Student: The target is creatinine amidohydrolase: MRFAEMTAPEIRGIDRDRAVLVAPIAACEQHSGHLPVITDAVLVGAVADGLEAARPDRVLLLPVQWLGASEHHLPFGGTLTATLPTYEQMLIEILTPPLRDGFRRVLLLNGHGGNIDPLHVALRRLDAAFPDAVLTGAAYWELAAGEIAALCEGPRKSMGHACEIETSMMMHLRPDLVREDRIRDDPSPGVAPEGLFHAVDFGRRTERGAVGYPSYASAEKGGKMLEAIVPKVVEAADRVLEMPVG

The starting binder is this nanobody: AVQLQASGGGFVQPGGSLRLSCAASGFIFSLYAMGWFRQAPGKEREFVSAIAPSGGKTYYADSVKGRFTISRDNSKNTVYLQMNSLRAEDTATYYCAARFSPYGSSTRYYNYWGQGTQVTVSS

Here is the predicted structure of the unmutated complex.
């Protein structure tokens, strides 16, 4: 079920106990010289579309929220952002009406690393207001970390930024938006010390605004990554559907 | 290896019917929207019809609405095009194509293409 394609009476007719509300959240931010600023929305949108296609009667899919928390990308330009307090409040305000309407299961499906902290805060604040609801969030790449690592050919086996993973999936989904002649590896990305979070913007952390090795990307690999990711996201949504409310 | 094997083309008189089939392998069929495109000699490839991965939504070019019906069977990894009330202008090579969701009419967004099957409508 696609929320934006339904009428208000049709949405009122949904059995709320059988549905999970899936909110894809993204960003509009710099992705080095080879990927467009809308990359996160394209990727999470595709993963969310695959989830809804697998569970069309149990998943109520919201439209992709294209604006995210991207202040750490501002030094490169080509970036639109909310502040962290504004972004967490925006997530609360998106989810409050359906929760008041009796939807009891929520999955924030995240496509951008900068959204992780504010989505956790937003869900904790919503739990205080709706203690009977199941309020969950996940980054799509974390749900399939092992499968993604097995498909990576470059030195980095995990999600970065404008990396082998994102570039491969974009080559598969939107080859028209990938500037293959502009692909450059960023071999000196700032890496937080083991066990520490390091708050640092991408202008100070990276040379080219990327984290990883996009030169290893291929469209074929992008297709395989999406085919590995979607079943893992479906499994996560199925677990949310099985969680008791109350 | 990805394969899209189109079949069911042939020679038919105006007003006749044909059913095209496209068998897919090498990818997870149920994650892909399927489309039919056609190309007449000396013309650009044009959109005919598309169907969502679940089969729940269909899209048609205006020139074929009411005459052509797209369908899919995810258990058989196959998409179909039922072509009724055929006209001389329907003469073309018909190609099936696959796109990772969502579906659309633009050729540049389709990941995989079949070899095509010839449809000839002539009196």
């Amino acid at each position: 079920m696609r929320f934006a394609e339904m009428t208000a009476p049709e949405i009122r007719g949904i059995d709320r106990d059988r549905a999970v509300l899936v909110a894809p959240i993204a960003a509009c931010e710099q992705h080095s010289g080879h990927l467009p600023v809308i990359t996160d929305a394209v990727l999470v949108g595709a993963v969310a579309d695959g989830l809804e296609a697998a569970r069309p009667d149990r998943v109520l899919l919201l439209p992709v929220q294209w604006l995210g928390a991207s202040e750490h990308h501002l030094p490169f330009g080509g970036t639109l952002t909310a502040t962290l307090p504004t972004y967490e409040q925006m997530l609360i305000e998106i989810l409050t009406p359906p929760l008041r309407d009796g939807f009891r299961r929520v999955l924030l499906l995240n496509g951008h690393g900068g959204n992780i902290d504010p989505l956790h805060v937003a869900l904790r604040r919503l739990d205080a207001a709706f203690p009977d609801a199941v309020l969950t969030g996940a980054a799509y790449w974390e749900l399939a970390a092992g499968e993604i690592a097995a498909l990576c050919e470059g030195p980095r086996k995990s999600m970065g930024h404008a990396c082998e993973i994102e570039t491969s999936m974009m080559m598969h989904l939107r080859p028209d938006l990938v500037r293959e002649d502009r692909i450059r590896d960023d071999p000196s990305p700032g890496v937080a010390p083991e066990g520490l979070f390091h708050a640092v913007d991408f202008g100070r952390r990276t040379e080219r605004g990327a984290v990883g090795y996009p030169s290893y990307a291929s469209a074929e690999k992008g297709g395989k990554m999406l085919e590995a990711i979607v079943p893992k996201v479906v499994e996560a949504a199925d677990r949310v559907l099985e969680m008791p409310v109350g | 290896a990805v394969q899209l094997q189109a079949s069911g083309g042939g020679f038919v008189q105006p007003g006749g019917s044909l059913r095209l089939s496209c068998a897919a392998s090498g990818f997870i069929f149920s994650l892909y929207a399927m489309g039919w495109f056609r190309q007449a000699p000396g013309k650009e490839r044009e959109f005919v019809s598309a169907i969502a991965p679940s089969g729940g939504k269909t899209y048609y070019a205006d020139s074929v609405k009411g005459r052509f019906t797209i369908s899919r069977d995810n258990s058989k990894n196959t998409v179909y095009l039922q072509m009724n009330s055929l006209r001389a202008e329907d003469t073309a090579t018909y190609y099936c194509a696959a796109r990772f969701s969502p579906y659309g009419s633009s050729t540049r967004y389709y990941n995989y293409w079949g070899q095509g099957t010839q449809v000839t409508v002539s009196s």

Where do they meet?

Tutor: At a mostly helical site. Numbering runs sequentially along each chain, without an antibody scheme. The binder's CDR1 loop lies against target His172, Glu227 and Val230, and CDR2 reaches Ala53. CDR3 also meets His172 and covers a nonpolar patch of Ala46, Leu173 and Leu226. All structures here are computer models, and the effects on binding are predicted from them rather than measured.

Student: What happens in the first step, Y32N with F100I?

Tutor: Predicted binding is greatly reduced. Binder Tyr32 hydrogen-bonds to target His172 and Glu227, while Phe100 covers the nonpolar patch. The variant cannot be placed reliably, so its contacts are unknown. Losing two aromatic rings probably removes much of the fit, though their effects can't be separated here.

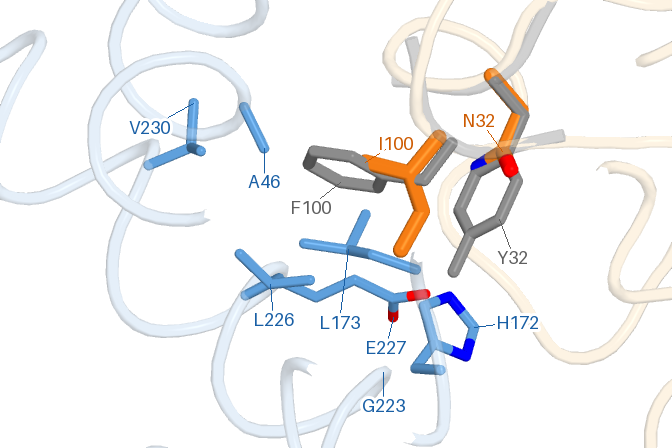
Y32N and F100I overlaid on the earlier pose near target His172, Leu173 and Glu227, with old side chains gray, new ones orange and target residues blue. In every panel, a dashed line is a polar contact in that particular model; the text goes by what most predictions agree on, which may be fewer bonds.

Student: What about F27L with I28R, in CDR1?

Tutor: Predicted affinity falls sharply. Binder Ile28 rests against target Glu227, which Phe27 only grazes. Arginine might seem a natural partner for glutamate, but no dependable pose emerges to show such a pairing, or which swap does the damage.

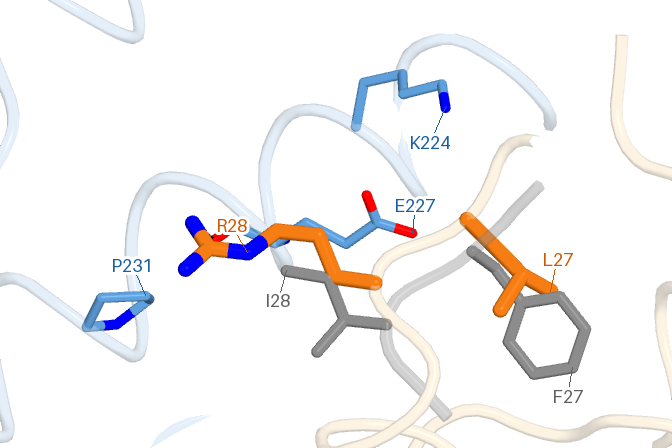
F27L and I28R near target Lys224, Glu227 and Pro231.

Student: And L31I with Y32E?

Tutor: The pair is predicted to destabilize the complex severely. Binder Leu31 touches target Glu227 and Val230 beforehand; afterward the pose is uncertain. Replacing Tyr32 with glutamate removes a ring and may put a negative charge beside Glu227, although the branching of Ile31 could also matter.

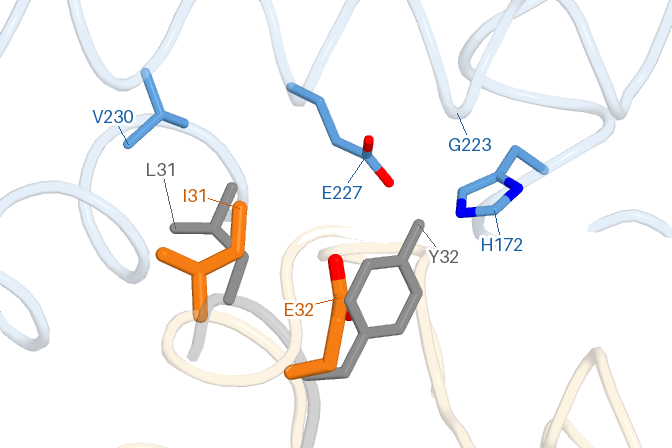
L31I and Y32E overlaid on the earlier pose, with target His172, Glu227 and Val230.

Student: What does F100N do alone?

Tutor: Predicted affinity drops steeply. Small, polar asparagine seems a poor substitute for a ring lying against target Ala46, Leu173 and Leu226. The new contacts can't be trusted, but this single swap shows how much the model depends on binder Phe100.

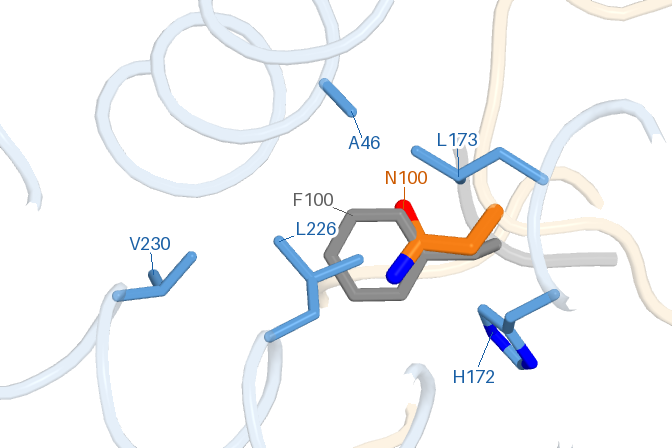
F100N among target Ala46, Leu173 and Leu226.

Student: How does R108W fare?

Tutor: Predicted binding is reduced, so the starting design remains the baseline. Arg108, in the binder's CDR3, lies against target Asp176. Tryptophan may forfeit a helpful charge attraction, but there is no reliable pose to check that against.

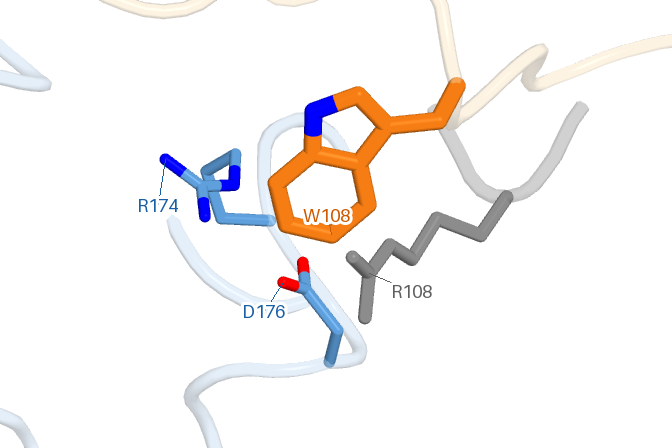
R108W overlaid on the earlier pose, beside target Arg174 and Asp176.

Student: What comes of L31M with N111Q?

Tutor: Predicted binding is improved, and both swaps enter the baseline. Binder Met31 keeps the contact with target Glu227 and trades Val230 for Pro231. In CDR3, Gln111 still touches target His172, adds Leu173, and shifts its hydrogen bond from the backbone of the first to that of the second. A salt bridge from binder Lys57 to target Glu5 disappears. The longer side chains may fit more comfortably, but neither earns the credit alone.

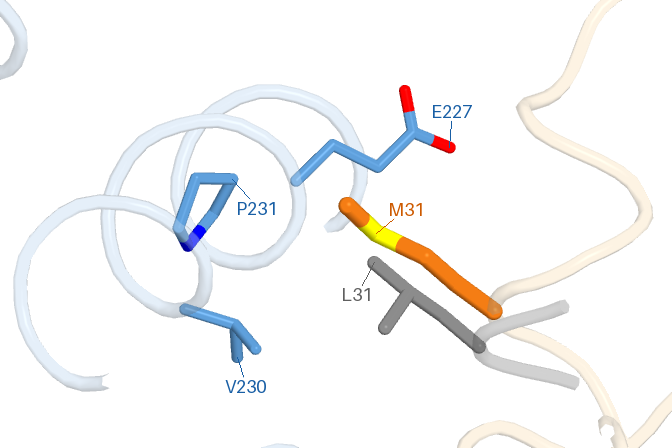
L31M beside target Glu227, Val230 and Pro231.

Student: And G26A with F100Y?

Tutor: Predicted affinity falls. Binder Ala26 gains a hydrogen bond from its backbone to target Lys224, and Tyr100 gains one to the backbone of Ala46. Binder Tyr109 and Gln111 add others. However, Tyr100 lacks the contact with target Val230 that Phe100 makes in this baseline, and binder Met31 moves from Pro231 to Val230. Perhaps a hydroxyl is costly in that nonpolar patch, though the pairing leaves this open.

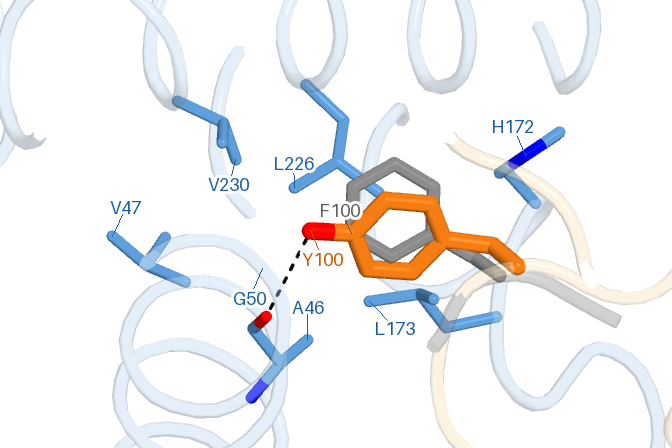
F100Y among target Ala46, Leu173, Leu226 and Val230.

Student: What about F100I by itself?

Tutor: It is predicted to destabilize the complex greatly. Phenylalanine reaches target Ala46, Leu173, Leu226 and Val230, whereas isoleucine retains only Leu226. Binder Tyr32 also stops packing against His172, and Met31 again exchanges Pro231 for Val230. Being hydrophobic is apparently not enough; the patch seems to need a broad, flat ring.

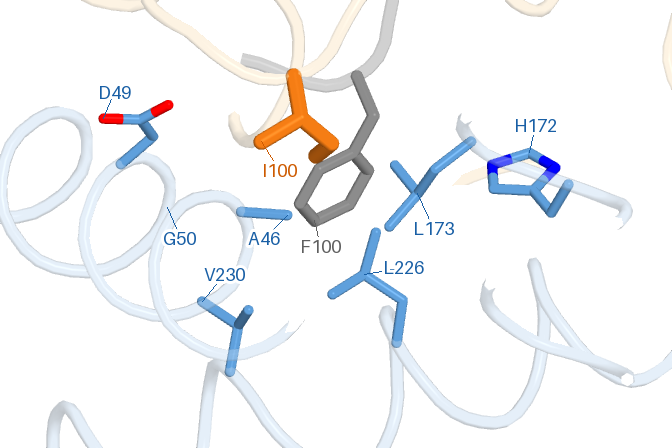
F100I with target Ala46, His172, Leu173, Leu226 and Val230.

Student: What follows from P102T with S105R, in CDR3?

Tutor: Predicted affinity rises, and both are carried forward. Binder Thr102 lies against target Asp49, as proline does, while neither residue at 105 makes a lasting contact. Neighboring Ser101 gains hydrogen bonds to the target backbone at Ala46 and Gly50. Removing proline may let the loop settle differently, but this step isolates neither swap, nor the value of those bonds.

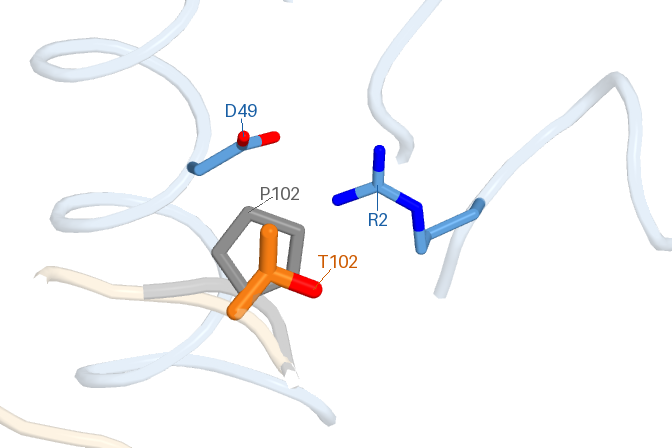
P102T near target Arg2 and Asp49.

Student: How about P53L, in CDR2?

Tutor: It reduces predicted binding. Both proline and leucine touch target Ala53, so the contacts don't explain the loss. Proline's rigidity may help shape this loop.

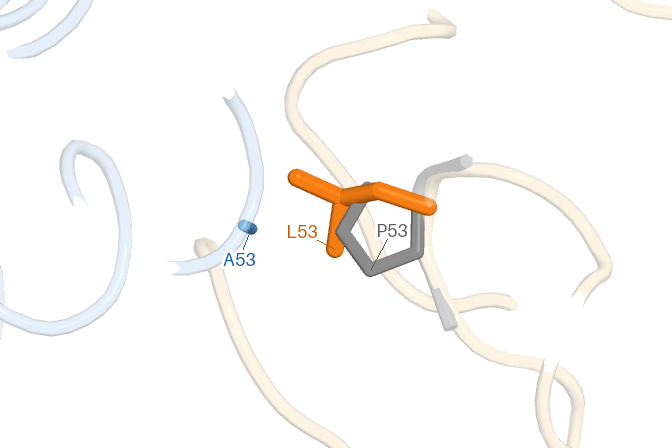
P53L opposite target Ala53.

Student: What does S101A do?

Tutor: This swap is predicted to stabilize the complex, and it joins the baseline. Binder Ala101 stays against target Asp49 while giving up serine's hydrogen bonds to Ala46 and Gly50. A hydroxyl must shed water to enter an interface, and these bonds may not repay that cost.

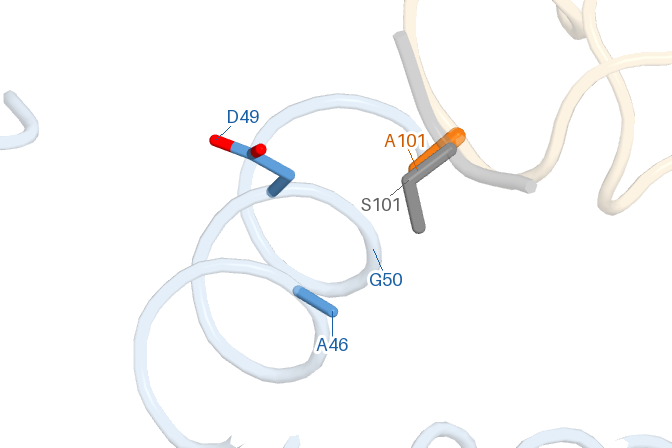
S101A beside target Ala46, Asp49 and Gly50.

Student: And M31H with F100Y?

Tutor: Predicted affinity falls, leaving the baseline as it is. Binder His31 touches target Glu227 and Pro231, just as methionine does. Tyr100 keeps Leu226 and Val230 and picks up Gly50, but loses Ala46 and Leu173. Both steps with tyrosine thus uncover part of the patch, suggesting a poorer fit, although each includes another swap.

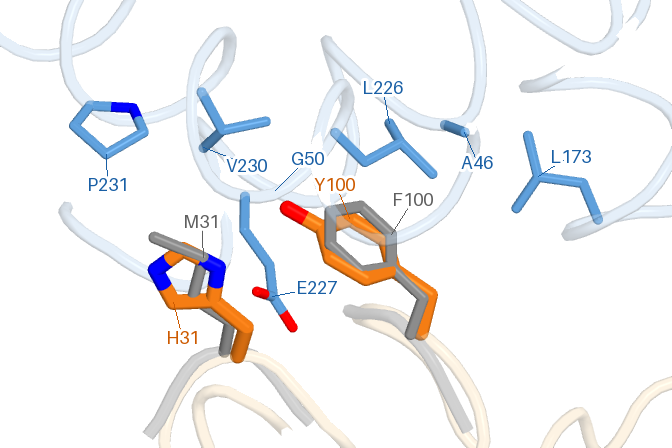
M31H and F100Y with target Ala46, Gly50, Leu226, Glu227 and Pro231.

Student: What happens with Y109G?

Tutor: Predicted binding improves, making this the baseline. Tyr109, in the binder's CDR3, leans on target Arg174, whereas glycine has no persistent target contact. That loss doesn't account for the gain. Possibly the loop benefits from less bulk or more backbone freedom.

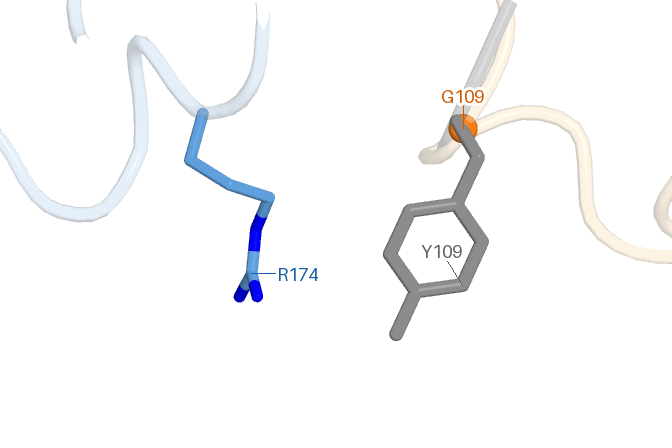
Y109G near target Arg174.

Student: And P53M?

Tutor: Predicted binding is much reduced, so proline stays. Binder Pro53 only brushes target Ala53 in this baseline, and methionine makes fuller contact. As with leucine, the cost may lie in losing proline's backbone constraint or in adding bulk.

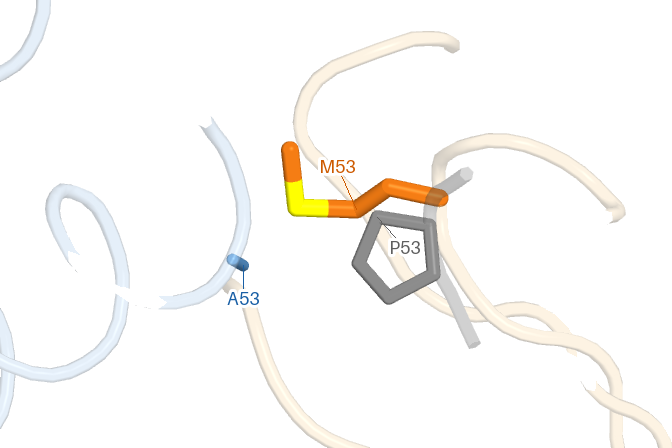
P53M opposite target Ala53.

Student: Which design comes out best overall?

Tutor: The one carrying L31M, S101A, P102T, S105R, Y109G and N111Q: AVQLQASGGGFVQPGGSLRLSCAASGFIFSMYAMGWFRQAPGKEREFVSAIAPSGGKTYYADSVKGRFTISRDNSKNTVYLQMNSLRAEDTATYYCAARFATYGRSTRGYQYWGQGTQVTVSS

Its predicted binding is far better than the starting design's, and its interface is modelled with confidence.

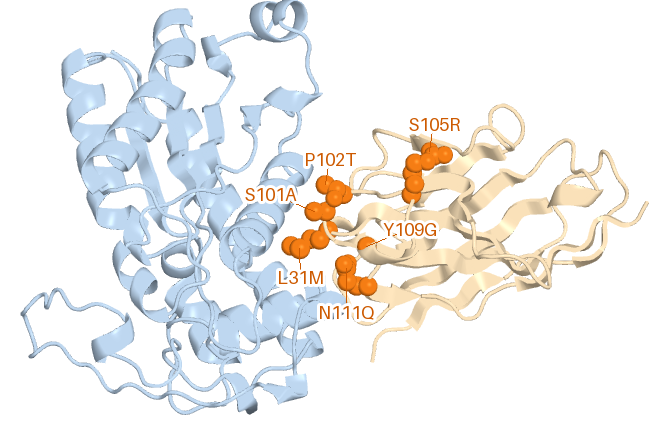
The whole final complex, with the target pale blue, the binder pale orange and side chains that differ from the start as orange spheres.

Student: So what does this target want from a binder?

Tutor: Most clearly, the predictions favor phenylalanine at binder position 100, spanning target Ala46, Leu173, Leu226 and Val230. Around target His172 they favor binder Tyr32, which supplies a ring and a hydrogen bond, with Gln111 and Tyr112 alongside. Nonpolar Ile28 and Met31 cover target Glu227, with Ile28 adding a backbone hydrogen bond and Met31 reaching Pro231. Small side chains, Ala101 and Thr102, suit the surface at target Asp49. At the edges, proline is preferred at binder position 53, arginine over tryptophan at 108, and glycine over tyrosine at 109.

They argue against smaller or more polar residues at 100 and long nonpolar ones at 53. Replacing Tyr32 or putting a charge at 28 also looks risky, though that evidence comes only from paired swaps. Extra hydrogen bonds do not reliably raise predicted affinity here, so the predictions favor keeping the nonpolar patch fully covered.